# Editing a minibinder against Limosilactobacillus dUTPase

The target is dUTPase from Limosilactobacillus: MLDITKLLQSSISFDRQMTEQKDILLGPEARQINAMTTLDIELGKLYQLSHWNEVWHDQETENLTELTRQFVRVIFWLLLFSAQKQWTHLVVMTPADYEHIKQLPPQSKVADQDKLYLSIKNFLYGAYFEHRQADFKHAWHLLLKLGLVDLKLDDQKIMTSFAEWQAALLKK

The starting binder is: DDDDEYDFEGESPELLKEILMAQAQVYQYLGTSKENAKKRKENINQMKSALAQLKKKDPEEYEKFMKNLKEDDPELYKELQ

This is the structural model for those sequences.
């Protein structure tokens, strides 16, 4: 199981350290806009690495290591936004809720995969523009499903890659 | 500013503990800067709502959480009174 509370704590600590080290001058509103914008871009990069939308080409073999590293970036920006918006109650979950997501059936048709991707974006926009907490929670759950079920990413490799990525950035 | 009201009444004591731990992390993240004063107050109000449910559903865990909080973050403890 992903340790969401640990990932959240790490994301908050990392952002605070980077803000201090780099003298970041963004106010609270600008930070929220930047986090959502960056989440949106990183989610697009994740889907690009799946190659699922490339219908006019032969199916390429997915690189699970590269997908894991990109998924780590996506969840970091989502968790950071949740802290900035004070919506962390929407991202924590019980082991039972987590296991329920892992039992969801994978999407195998391109149209359904594309719809999942678009649905995550739609819920993120409902969360940001319309301030709908339920939409944010849905986007989070669909993102977990995309990574853990559809992309078949490993929980422990995600945890390891998350820690390594943050450690590497802090040394720069 | 018209976020949906979140209702903690349906949440288990197990989830409420995780929620409160995450909310306490946000309190520390916001710090004492004047630009975050409004958000810090919002965080406190959310914690009070979650604490009320934990106290109702599992008073022993409520007392344990509050005892640890008084030791770990006295400022937050005082604000939750």
């Amino acid at each position: 199981m992903l340790d969401i509370t640990k990932l959240l704590q790490s994301s908050i600590s990392f952002d605070r350290q980077m803000t201090e080290q780099k003298d970041i001058l963004l106010g609270p509103e600008a930070r929220q806009i930047n986090a959502m914008t960056t989440l949106d871009i990183e989610l697009g990069k994740l889907y690009q690495l799946s190659h699922w939308n490339e219908v006019w080409h032969d199916q390429e073999t997915e690189n699970l290591t590269e997908l894991t590293r990109q998924f780590v970036r996506v969840i970091f920006w989502l968790l950071l936004f949740s802290a900035q918006k004070q919506w962390t109650h929407l991202v924590v979950m019980t082991p039972a809720d987590y296991e329920h997501i892992k039992q969801l059936p994978p999407q195998s048709k391109v149209a359904d995969q594309d719809k999942l991707y678009l649905s995550i974006k739609n819920f993120l926009y409902g969360a940001y523009f319309e301030h709908r907490q339920a939409d944010f929670k849905h986007a989070w759950h669909l993102l977990l499903k995309l990574g853990l079920v559809d992309l078949k990413l490993d929980d422990q490799k995600i945890m390891t890659s998350f820690a390594e990525w943050q450690a590497a950035l802090l040394k720069k | 500013d018209d976020d949906d009201e979140y209702d903690f009444e349906g949440e288990s004591p197990e989830l409420l503990k995780e929620i409160l731990m995450a909310q306490a992390q946000v309190y520390q993240y916001l710090g004492t800067s004047k630009e975050n004063a409004k958000k810090r107050k919002e965080n406190i109000n959310q914690m009070k709502s979650a604490l009320a449910q934990l106290k109702k559903k599992d008073p022993e865990e409520y007392e344990k959480f509050m005892k640890n909080l008084k030791e770990d973050d006295p400022e937050l403890y005082k604000e939750l009174q």

Every structure and binding outcome here is computed, not measured.

## Step 1: N36Y and L80V

Is it true that N36Y with L80V would leave binding unaffected?

No, predicted binding rises, and this becomes the working design. On binder helix 2, N36 only grazes target P28, whereas tyrosine rests against it and hydrogen-bonds to target R31. Binder position 80, on helix 4, makes no lasting contact either way. Aromatic rings suit proline, so Y36 is the likelier contributor, though it is not tested alone.

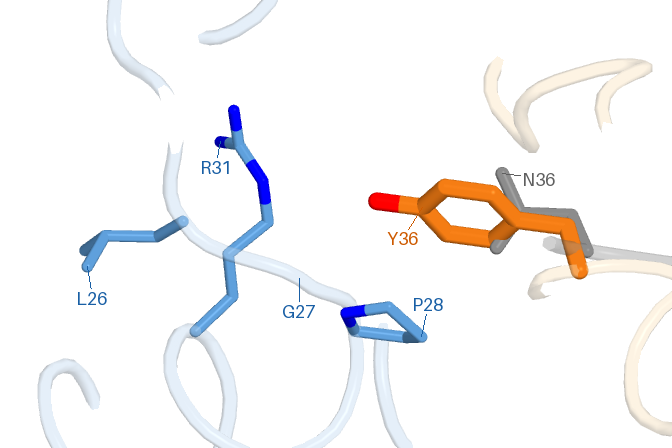
N36Y beside target P28 and R31, with the old side chain gray, the new one orange and target residues blue. The close-ups each come from a single predicted structure, whose polar contacts are dashed; some don't hold up in repeat predictions, and the text doesn't count them.

## Step 2: F8P

Does F8P affect how the binder binds the target?

It seems to: modelled binding weakens, so F8 stays. This phenylalanine in the binder's opening loop lies against target H89. Proline loses that contact, and binder Y6 leaves target L90, perhaps because proline also restricts the loop's shape.

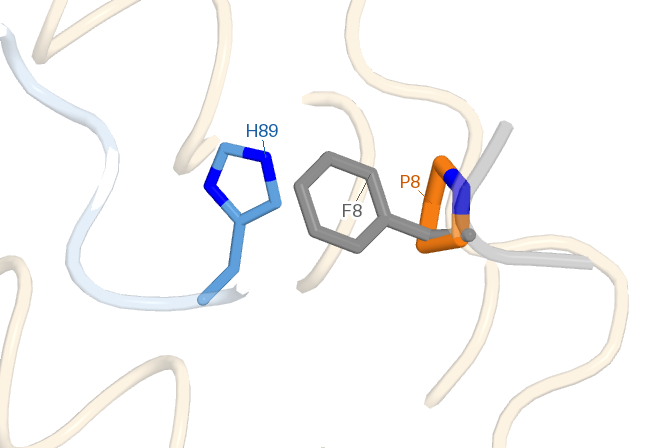
F8P beside target H89.

## Step 3: A22L

Before I order the A22L variant, does it bind better or worse than the working design?

Better: predicted binding improves, and the edit is kept. On binder helix 1, alanine scarcely reaches target L8, T88 and V92. Leucine settles against target T5 and L8, probably filling spare room with nonpolar surface, although contacts with target T94 lapse elsewhere.

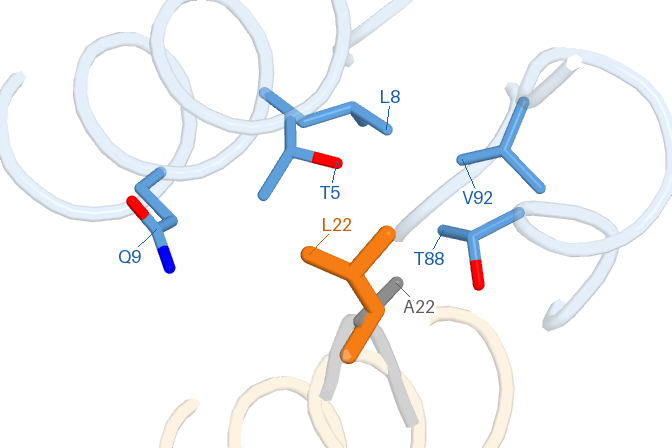
A22L among target T5, L8, T88 and V92.

## Step 4: E35F and R40W

Would E35F with R40W count as affinity maturation?

No, the pair sharply erodes predicted affinity and is dropped. On binder helix 2, position 35 still meets target P28 and position 40 still only brushes target Q86, so the large rings add little. Binder Y36 and K39 lose hydrogen bonds to target R31 and Q32, respectively, which may explain the decline. Neither edit can be singled out.

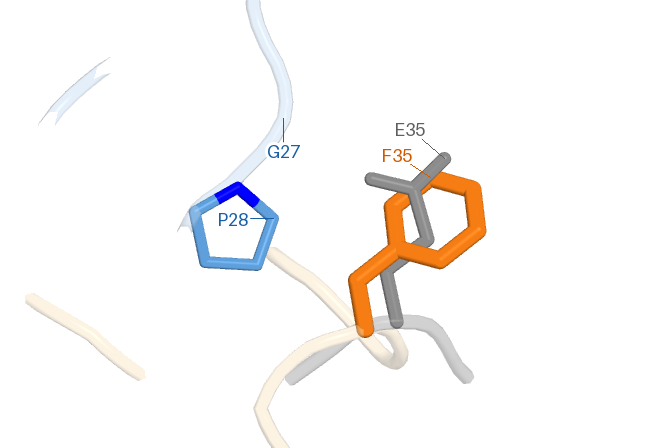
E35F beside target G27 and P28.

## Step 5: D3I and Q46V

Hypothetically, would D3I with Q46V make binding worse or better?

Neither, by prediction, and the working design stands. In the binder's loop, isoleucine gives up D3's salt bridge to target K85 and hydrogen bond to target W87. On helix 2, valine trades Q46's hydrogen bonds to target H89 and the Q86 backbone for nonpolar contact with H89. New hydrogen bonds from binder Q23 to target Q86 and T88 may compensate.

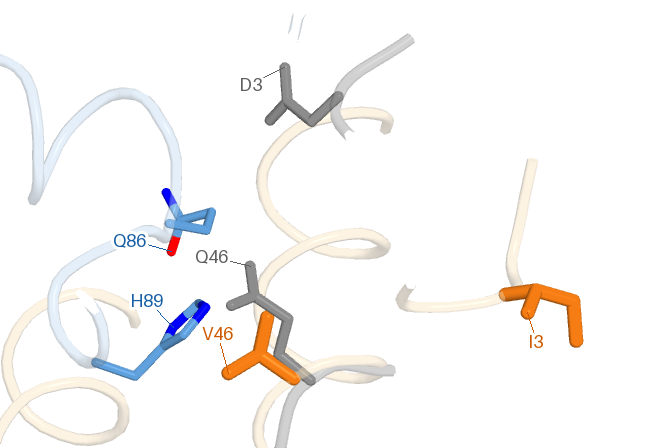
D3I and Q46V, with the old binder laid onto the new pose and target Q86 and H89 drawn.

## Step 6: E18K

True or false: with E18K, the binder no longer binds as well as the working design?

False; it is expected to bind about as well, though the edit is not kept. On binder helix 1, E18 hydrogen-bonds to target T5 and touches target V92, while lysine merely skims T5. Those glutamate contacts appear dispensable.

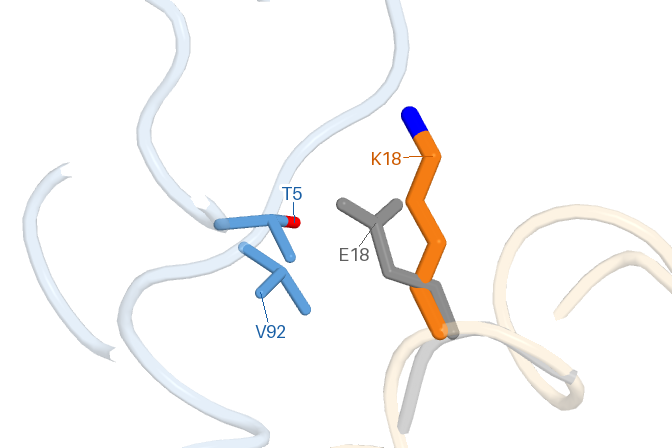
E18K near target T5 and V92.

## Step 7: E18Q and L22E

Is it true that E18Q with L22E would leave binding unchanged?

No, computed binding drops steeply, and both helix 1 edits are discarded. Binder Q18 loses the hydrogen bond to target T5. Binder E22 makes one instead, but puts a charge against the hydrophobic target L8. Since position 18 tolerates lysine, the cost of stripping water from E22 is the likelier cause, though this step does not isolate it.

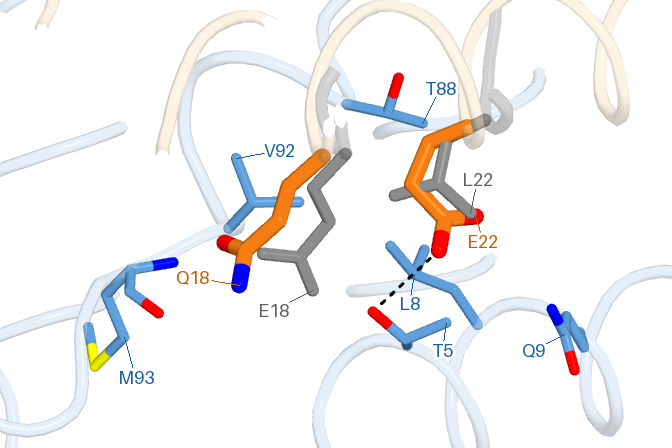
L22E and E18Q near target T5, L8, V92 and M93.

## Step 8: Y6L and L15F

Can you tell me whether Y6L with L15F affects binding?

It seems to: predicted binding weakens greatly, so neither is kept. In the binder's loop, Y6 spans target H89, L90 and Q133, while leucine reaches only H89. On helix 1, phenylalanine keeps L15's contact with target V92 but loses M93. Binder D3 and D4 also shed contacts, and a poorer fit at either edited site could be responsible.

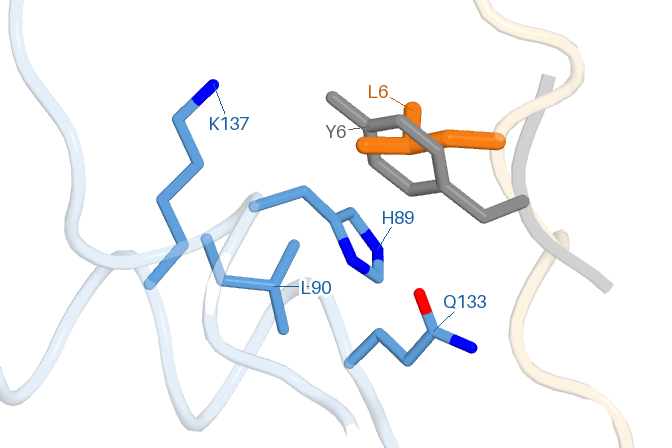
Y6L near target H89, L90 and Q133.

## Step 9: Y29L

If I order the Y29L variant, should I expect better or worse binding than the working design's?

Far worse, according to the prediction, so Y29 stays. This tyrosine on binder helix 1 lies against target I12, D15 and Q84 and hydrogen-bonds to D15. Leucine retains only I12. The site seems to want both a broad ring and a polar tip.

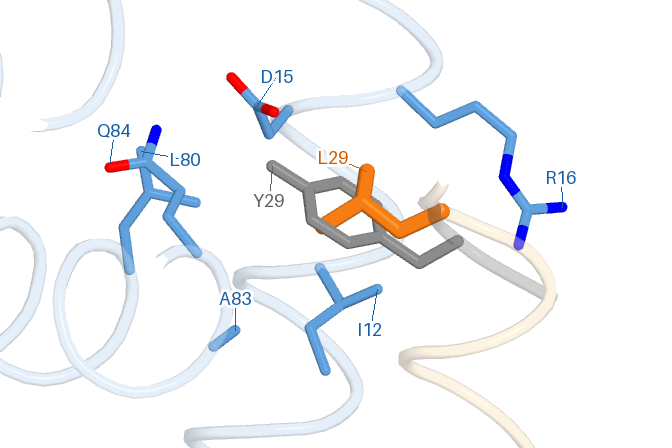
Y29L among target I12, D15 and Q84.

## Step 10: Q23Y and Y29E

Would Q23Y with Y29E be considered affinity-maturing?

No, modelled affinity falls a long way, and both helix 1 edits are dropped. Binder Y23 turns a glancing contact with target H89 into a close, hydrogen-bonded one. Glutamate at binder position 29 keeps target I12 and forms a salt bridge with target R16, but loses target D15 and Q84. As in step 9, removing Y29 probably outweighs the gains.

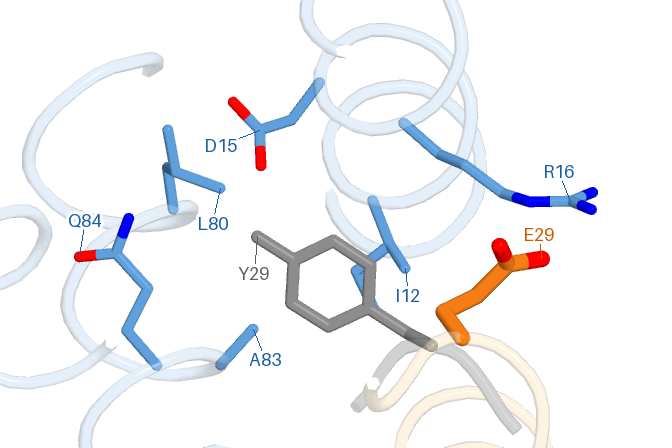
Y29E among target I12, D15, R16 and Q84.

## Step 11: D1E

Supposing the binder carried D1E, would it bind worse or better?

Neither: predicted binding is about level, and D1 remains. At the binder's N-terminus, faint contact with target H131 becomes a backbone hydrogen bond. A bond at a presumably mobile chain end may be worth little.

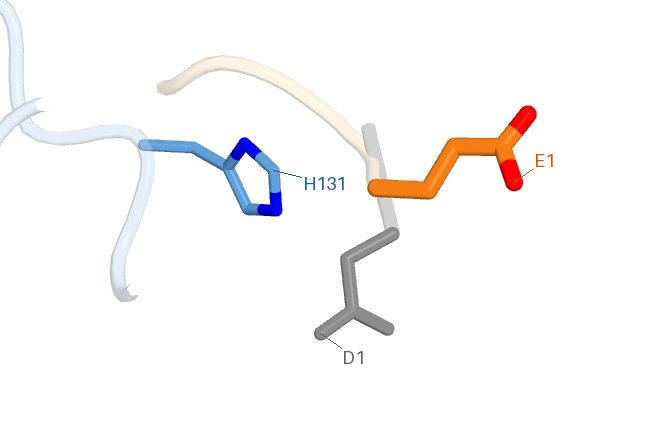
D1E beside target H131.

## Step 12: D3E and L15V

True or false: with D3E and L15V, binding falls short of the working design's?

False; computed binding is much the same, and the pair is not adopted. Despite keeping its charge, binder E3 loses D3's links to target K85 and W87. On helix 1, the shorter valine loosens L15's hold on target V92 and M93. Together with step 5, this suggests the loop's salt bridge is optional.

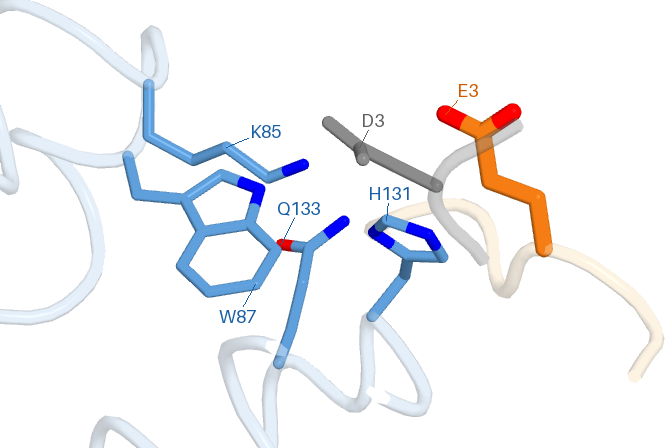
D3E near target K85, W87, H131 and Q133.

## Step 13: E35P

Is it true that E35P would leave binding unaffected?

Yes, predicted binding is essentially unaffected, and E35 stays. Either side chain on binder helix 2 touches target P28, so the charge seems unnecessary. Nearby, binder K39 swaps hydrogen bonds to target Q32 and Q84 for a salt bridge with target E29.

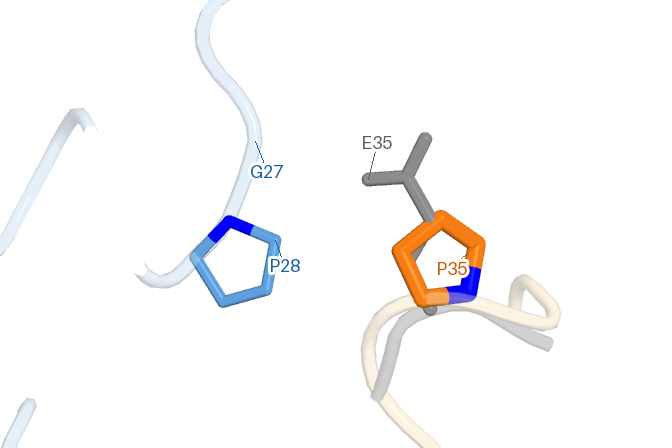
E35P beside target G27 and P28.

## Step 14: V26F

Does V26F make a difference to binding?

It seems to: modelled binding weakens severely, and the edit is rejected. On binder helix 1, valine touches target A83, while phenylalanine also reaches target I12, Q84 and Q86. More contact need not mean a better fit. The ring may crowd the interface and shift the binder, consistent with binder Q25 losing its original hydrogen bond to target Q9 and bonding to that residue's backbone instead.

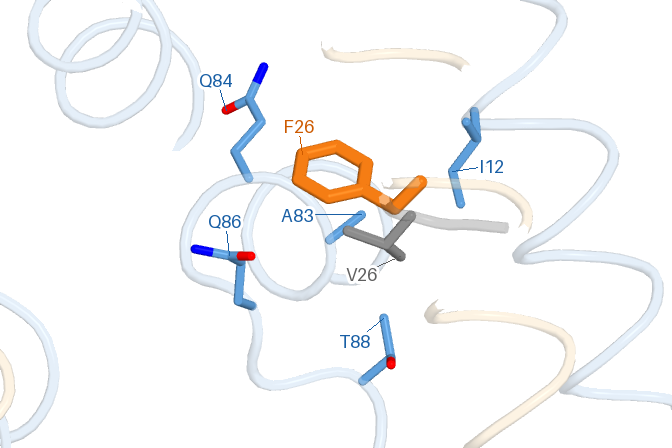
V26F among target I12, A83, Q84 and Q86.

## Step 15: Q23K and E42I

I'm deciding whether to order Q23K with E42I. Does it bind better or worse than the working design?

Better: predicted binding improves, and both edits are carried forward. On binder helix 1, Q23 hardly reaches target H89, whereas lysine lies along it and forms a hydrogen bond. On helix 2, isoleucine nestles against target Q86, which E42 only skirts. Both appear to tighten loose spots, and their contributions cannot be separated.

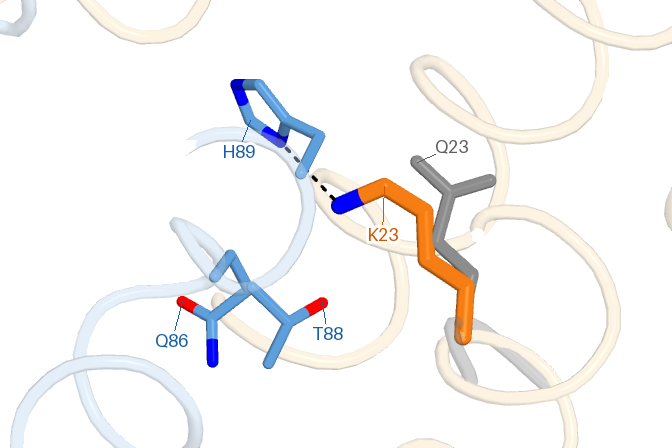
Q23K near target Q86, T88 and H89.

## Step 16: Y6D and Q25I

Would Y6D with Q25I mature the binder's affinity?

No, the pair erodes predicted affinity and is set aside. In the binder's loop, aspartate loses Y6's contacts with target H89 and L90. On helix 1, isoleucine still touches target Q9 but lacks Q25's hydrogen bond. Either loss could matter, and the first echoes step 8.

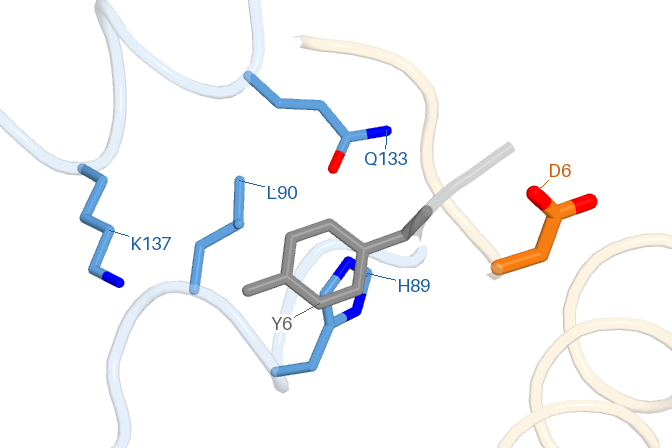
Y6D near target H89 and L90.

## Step 17: K39G

Hypothetically, would K39G make binding worse or better?

Neither, as computed, and K39 is retained. This lysine on binder helix 2 touches target P28 and Q86, forms a salt bridge with target E29, and hydrogen-bonds to target Q32 and the Q84 backbone. Glycine only brushes Q86. The contacts do not explain why so large a loss is tolerated.

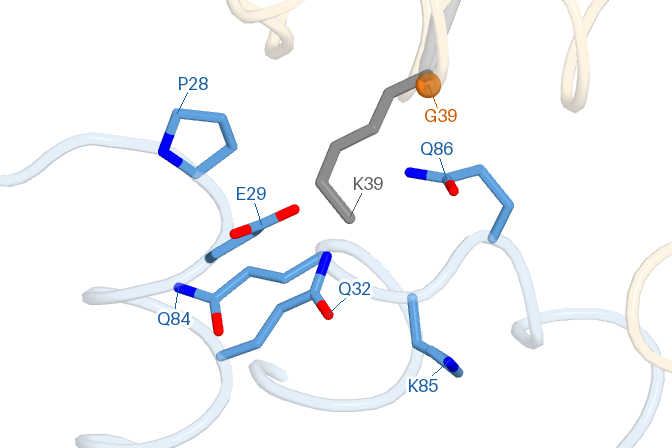
K39G among target P28, E29, Q32, Q84 and Q86.

## What does this target want from a binder?

The best design carries A22L, Q23K, N36Y, E42I and L80V, and is predicted to bind far better than the start, with a confidently modelled interface.

Its sequence is: DDDDEYDFEGESPELLKEILMLKAQVYQYLGTSKEYAKKRKININQMKSALAQLKKKDPEEYEKFMKNLKEDDPELYKEVQ

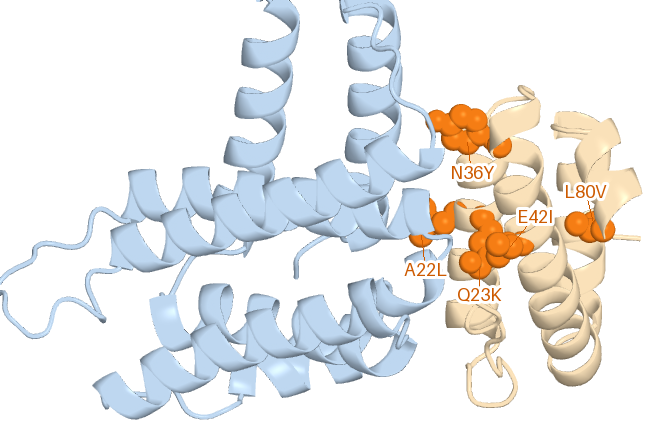
The final complex, with the target pale blue, the binder pale orange and side chains that differ from the start as orange spheres.

The predictions favor a closely fitted binder helix 1: leucine at 22 near target T5, compact valine at 26 against target A83, and tyrosine at 29 spanning target I12 and D15. In the binder's loop, they favor aromatic F8, and probably Y6, beside target H89. Paired edits also support binder K23 at target H89, binder I42 at target Q86, and binder Y36 at target P28 and R31.

The predictions argue against losing the ring at binder position 29, a bulky ring at 26, proline at 8, large aromatics at 35 and 40 together, and probably negative charge at 22. The charged side chains at binder positions 3, 18 and 39 look replaceable, so well-fitted nonpolar and aromatic groups appear to matter more here than salt bridges.